# A minibinder at the surface of a HAD family phosphatase

The starting design was a 63-residue minibinder with three helices, set against a HAD family phosphatase from Buchananella hordeovulneris. Every effect described here rests on a computed assessment of a predicted interface, so neither structures nor outcomes were measured.

Target sequence: MHEKLPAALLWDMDGTAVDTETYWVEAEQDMAAQFGATWSQAQALQLIGNGLLESARTFKAATGIDLPASEVVDWWISAVRQRVVTEGAPWRPGARELMQLAARHGIKQALVTSSYAVLAHEVAQQAGVFSVIVSGDQVSQLKPAPEGYLTACDLLGVEPSQCVAFEDSPAGVRAAVAAGTRAVAVPFMVDLPRLPQLSWVDSLGQVDIPVLARLAAGEVIDLTK

Starting binder: KKKKIIKVVREALKETGDAIVTNLIFFSLNKDSPKYSLFFKLYSDYIEKHSDKIEKYIDKLKR

The binder's first helix laid Ile6, Val9 and Arg10 against target Leu155, while its Lys2 formed a salt bridge with target Glu147. The second helix crossed the target's Ser131–Ile133 segment, His121 and Gln138. The third met target Asp137 and a helical surface that included Arg81, Ala117 and Val118.

Each variant was made from, and compared with, the best design so far, called the parent sequence. All substitutions were in the binder.

## Helices 1 and 2 beside target Gln138, Leu155 and Ser131

The substitution p.Phe26Leu left predicted binding about the same. In helix 2, the phenylalanine ring had rested against target Gln138, which the smaller leucine only grazed. The binder also lost its Lys2 salt bridge and a hydrogen bond from its Asn23 to the backbone of target Ile133. These losses apparently cost little, but the parent sequence was retained.

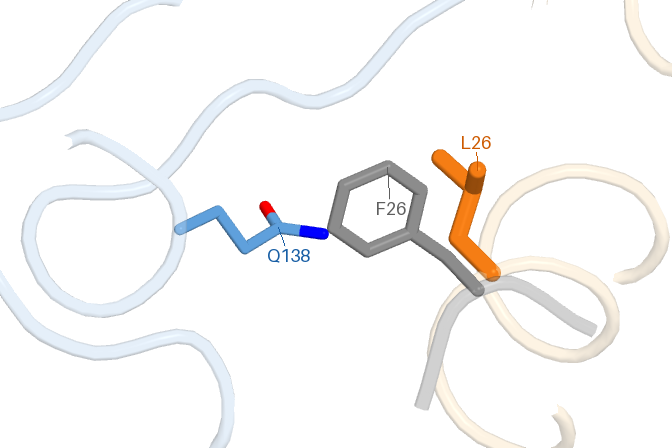
The p.Phe26Leu site is shown beside target Gln138, with the old side chain gray, the new one orange and the target residue blue. Each close-up shows one of several predicted models, with close polar atoms joined by dashes; the text follows the consensus of the predictions, so the two can differ.

In helix 1, p.Arg10Gly was predicted to impair binding. Arginine had lain against target Leu155 and hydrogen-bonded to the backbone of target Asp154. The variant could not be placed reliably on the target and was dropped. Removing the long side chain may have cost those contacts, and glycine may also have loosened the helix.

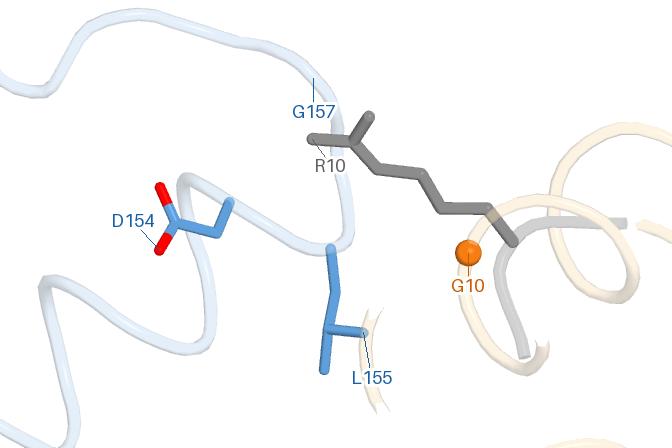
The p.Arg10Gly site is shown with target Asp154, Leu155 and Gly157.

At the same position, p.Arg10Trp also impaired predicted binding and was discarded. Its placement was again uncertain, leaving no new contacts to interpret. Bulk alone seemed insufficient, perhaps because a rigid ring cannot mimic arginine's flexible stem and charged tip.

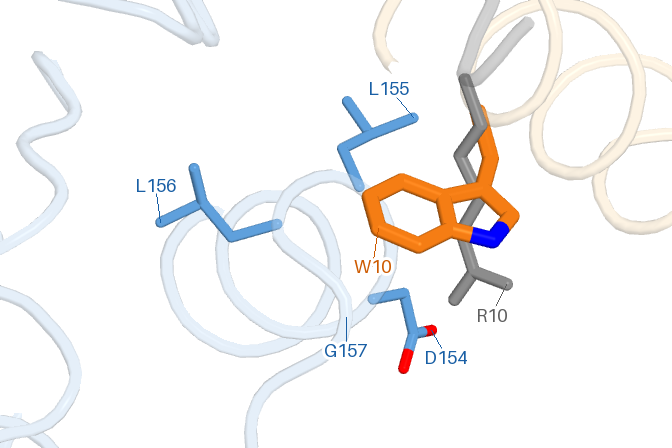
Target Asp154, Leu155, Leu156 and Gly157 are drawn near p.Arg10Trp.

Predicted binding was impaired by p.Thr22Ala in helix 2, so threonine stayed. It had only brushed target Ser131, and the alanine variant had no dependable bound arrangement. So slight an original contact did not explain the loss.

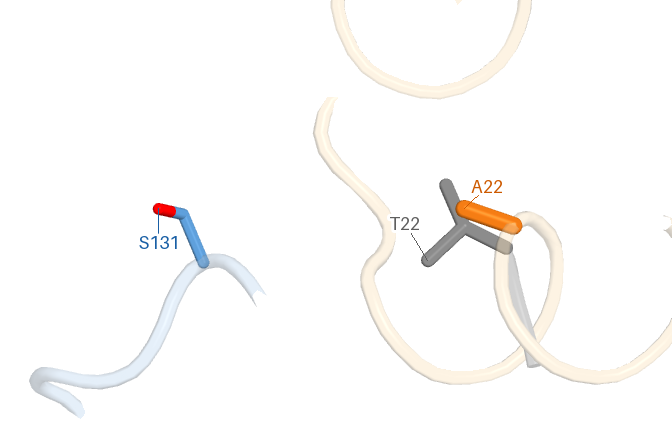
The p.Thr22Ala site is shown with target Ser131.

## Helix 3 against target Arg81 and Val118

The variant p.Leu42Val was predicted to improve binding and became the parent sequence. Valine touched target Arg81 and Val118, as leucine had, while binder Phe27 gained contact with target Asp137. The shorter hydrophobic side chain may have let the neighboring surfaces settle together.

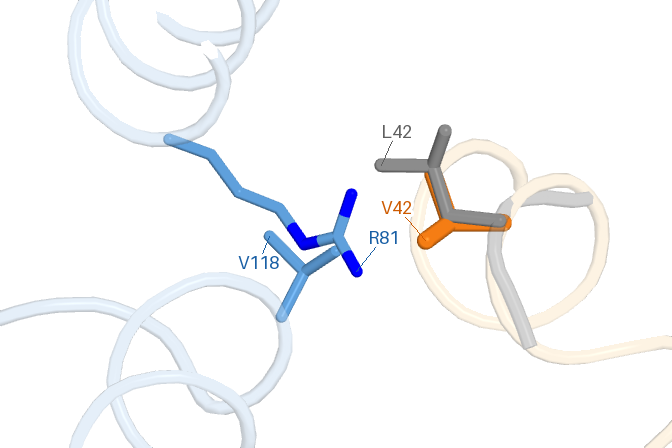
Target Arg81 and Val118 are drawn beside p.Leu42Val.

## Helix 2 and the target's Ser131–Gln138 segment

Together, p.Ala19Leu + p.Lys35Gly improved predicted binding, and both were carried forward. In helix 2, Ala19 had touched target Ser131, Val132 and Ile133, and leucine kept the Ser131 and Ile133 contacts. In helix 3, Lys35 had leaned on target Asp137, whereas glycine only skimmed that residue and Tyr116.

The surrounding contacts shifted too. Binder Ser33 gained a hydrogen bond to the target's Asp137 backbone as binder Tyr36 lost one, and binder Phe26 reached target Thr151. Binder Asn23 gave up contacts with target His121 and Ile133, but its backbone gained a hydrogen bond to target Gln138. Extra hydrophobic surface at position 19 or extra room at position 35 could have helped, but neither substitution was tested alone.

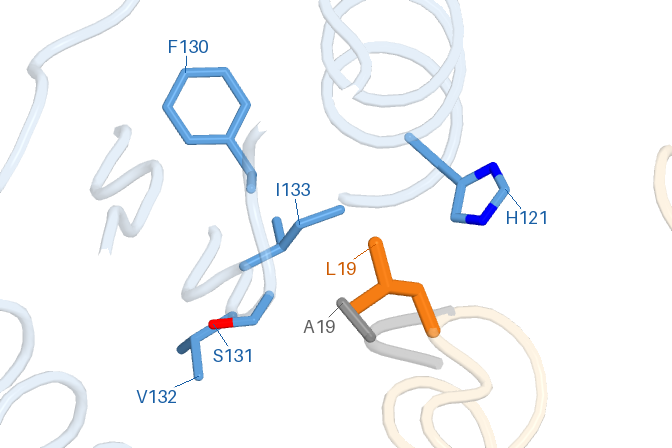
The p.Ala19Leu site is shown with target His121 and Phe130 through Ile133.

With p.Asn23Thr, binding was predicted to improve, and threonine entered the parent sequence. This helix 2 position kept its backbone hydrogen bond to target Gln138 but lost the one from its side chain. Meanwhile, binder Phe39 gained contact with target His121. A more compact residue may have allowed packing that outweighed the lost bond.

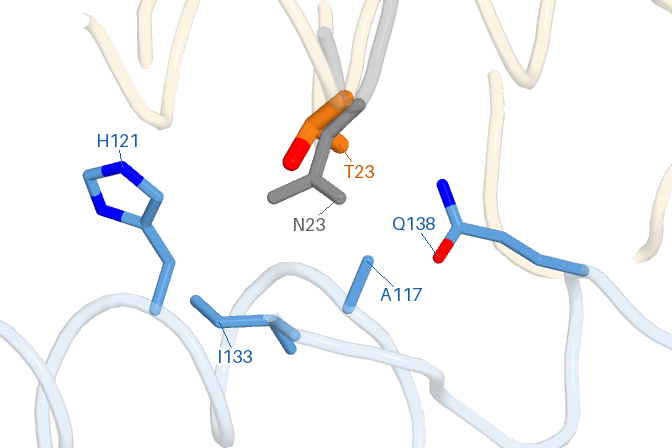
Target Ala117, His121, Ile133 and Gln138 are drawn around p.Asn23Thr.

The neighboring substitution p.Thr22Gly improved predicted binding and was kept. Neither residue held a lasting contact with the target, and binder Phe26 lost its contact with target Leu155, so the contacts did not explain the gain. Alanine had been tried in a different parent sequence, and the two results offered no simple rule about size.

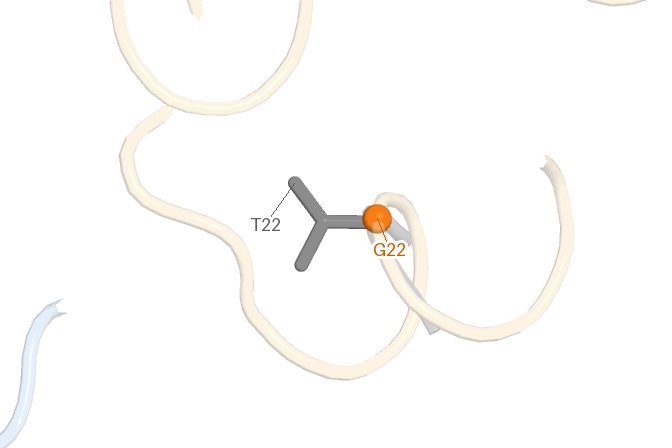
The p.Thr22Gly site is shown with no target residue near enough to draw.

## The binder's face toward target His121 and Leu155

The pair p.Ile6Lys + p.Phe39Asn was predicted to impair binding severely and was rejected. In helix 1, isoleucine had rested against target Asp154 and Leu155, whereas lysine touched Thr151 and formed a salt bridge with Asp154. In helix 3, phenylalanine had covered target Ala117, Val118 and His121. Asparagine kept only Val118 of these and hydrogen-bonded to target Asp137. Among other shifts, binder Tyr43 moved from target His121 to Val118.

The new polar bonds probably failed to repay the lost hydrophobic packing, although the damage could not be assigned to either substitution alone.

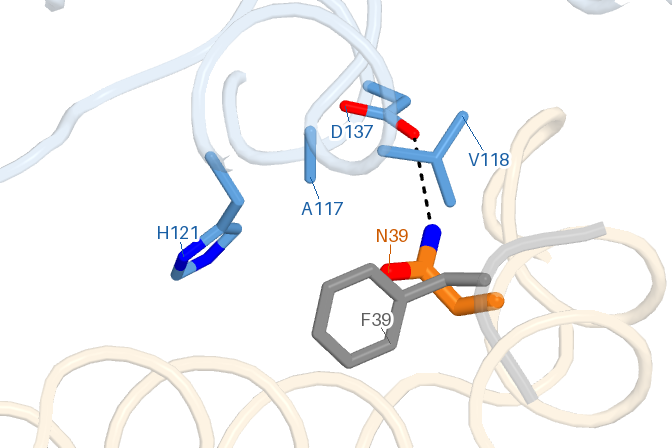
The p.Phe39Asn site is shown with target Ala117, Val118, His121 and Asp137.

On its own, p.Ile20Asp in helix 2 greatly impaired predicted binding and was set aside. Isoleucine had made only glancing contact with target His121, while aspartate hydrogen-bonded to it. Binder Pro34 gained contact with target Asp137, and binder Phe26 lost target Thr151. One plausible explanation is that partly shielding a carboxylate from water cost more than the hydrogen bond returned.

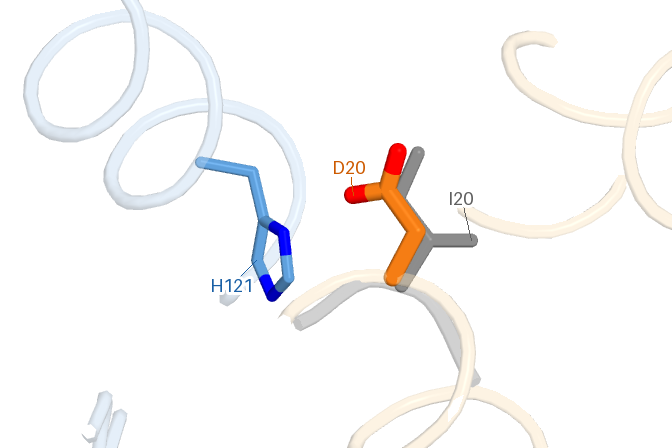
Target His121 is drawn beside p.Ile20Asp.

For p.Leu19Pro, the prediction was impaired binding, so leucine remained. In the parent sequence it touched target Ser131, Val132 and Ile133. Proline lost Val132, and binder Phe26 again parted from target Thr151, although binder Ile20, Pro34 and Tyr43 gained contacts. Because proline lacks a backbone amide hydrogen and restricts the chain's geometry, it may have distorted helix 2.

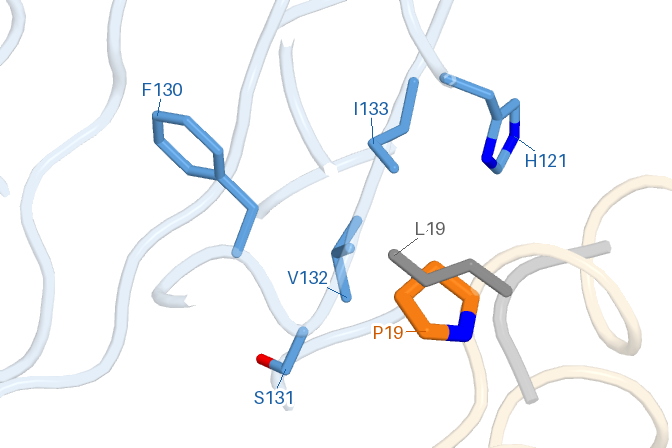
The p.Leu19Pro site is shown with target His121 and Phe130 through Ile133.

## The flank of helix 3 and the contacts along helices 1 and 2

In helix 3, p.Ser37Lys made no appreciable difference to predicted binding and was not adopted. Neither side chain engaged the target consistently, which probably left room for the added length and charge.

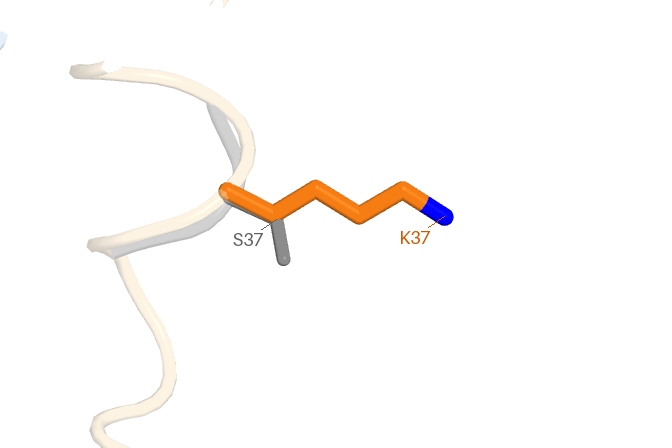
The p.Ser37Lys site is shown with no target residue within drawing range.

Binding was predicted to hold steady with p.Arg10Lys, and the parent sequence kept arginine. Both residues lay against target Leu155. Lysine also hydrogen-bonded to the backbone of target Asp154, as arginine had in the starting design. Taken with the glycine and tryptophan variants, this suggested that a long, flexible, positively charged side chain suited the site.

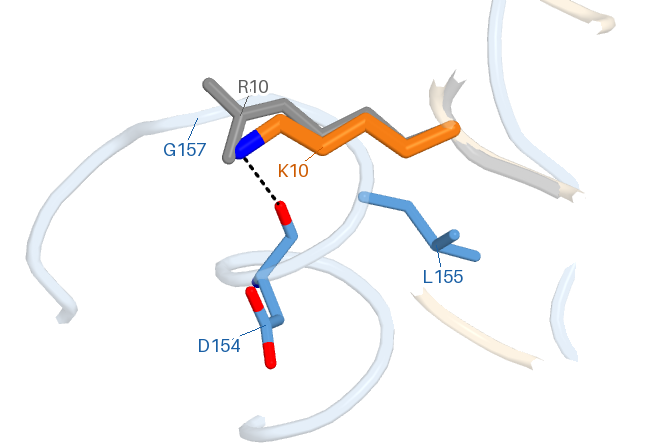
Target Asp154, Leu155 and Gly157 are drawn near p.Arg10Lys.

The variant p.Phe26Met roughly matched the parent sequence in predicted binding and did not replace it. Phenylalanine had pressed against target Gln138 and Thr151, which methionine scarcely reached. As with leucine earlier, the aromatic ring appeared dispensable.

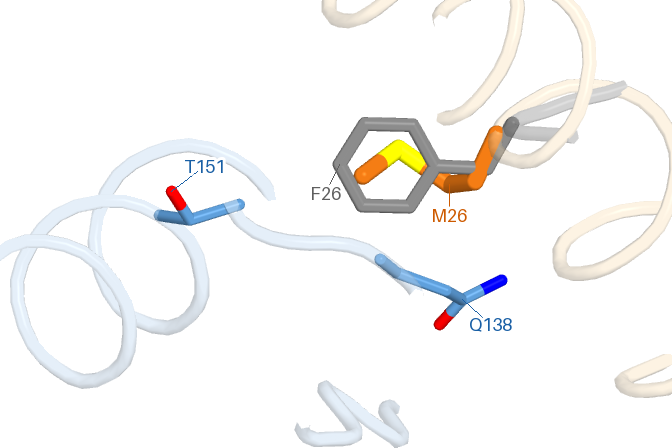
The p.Phe26Met site is shown with target Gln138 and Thr151.

With p.Leu19Val, predicted binding was essentially unchanged, and leucine stayed. Valine retained target Ser131 and Ile133 but exchanged Val132 for His121. Binder Thr23 lost its packing against target His121, while binder Pro34 gained target Asp137. Valine and proline both lost Val132, so proline's penalty more likely came from its backbone than from that missing contact.

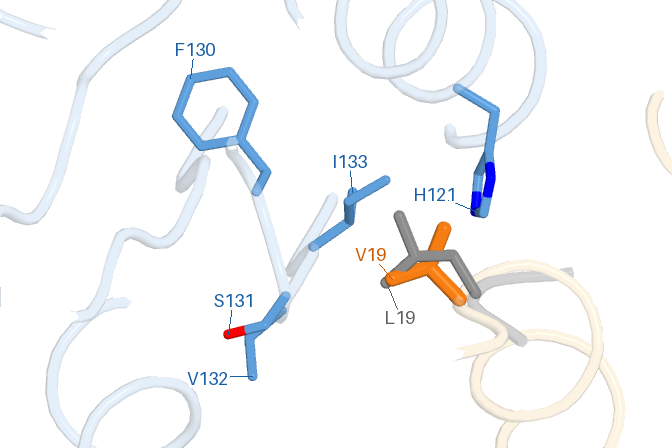
Target His121 and Phe130 through Ile133 are drawn around p.Leu19Val.

## The interface as a whole

The best design carried p.Ala19Leu + p.Thr22Gly + p.Asn23Thr + p.Lys35Gly + p.Leu42Val. It was predicted to bind far better than the starting design, with a confidently modelled interface.

Final binder: KKKKIIKVVREALKETGDLIVGTLIFFSLNKDSPGYSLFFKVYSDYIEKHSDKIEKYIDKLKR

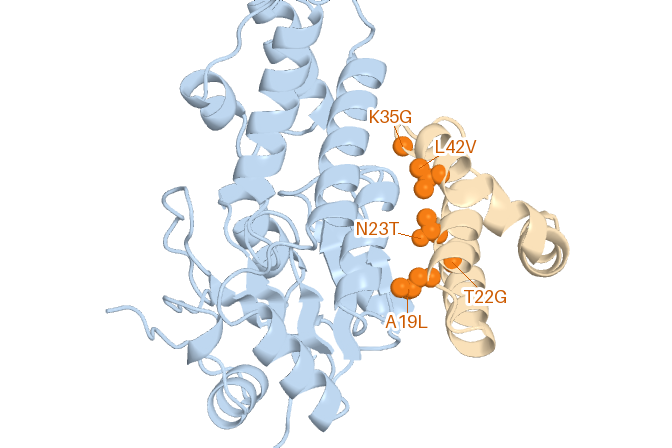
The final complex is shown with the target pale blue, the binder pale orange and the side chains that differ from the start as orange spheres.

The predictions favored hydrophobic cover across three target surfaces. Binder Ile6, Val9 and Arg10 met target Leu155, and binder Leu19 met the target's Ser131–Ile133 segment. Binder Phe27, Leu38, Phe39, Val42 and Tyr43 gathered around target Ala117, Val118 and His121. Hydrogen bonds completed the final interface, from binder Thr23 to target His121 and from binder Ser33 to the target's Asp137 backbone, alongside the Lys2 salt bridge to target Glu147.

Among the binder residues tested, the predictions favored arginine or lysine at position 10, leucine or valine at 19, threonine at 23 and valine at 42. Glycine was favored at 22 for unclear reasons, and at 35 only as part of a pair. Position 26 tolerated leucine and methionine. The predictions argued against glycine or tryptophan at 10, proline at 19, aspartate at 20, alanine at 22, and polar replacements at 6 and 39 together, even where new hydrogen bonds or a salt bridge appeared.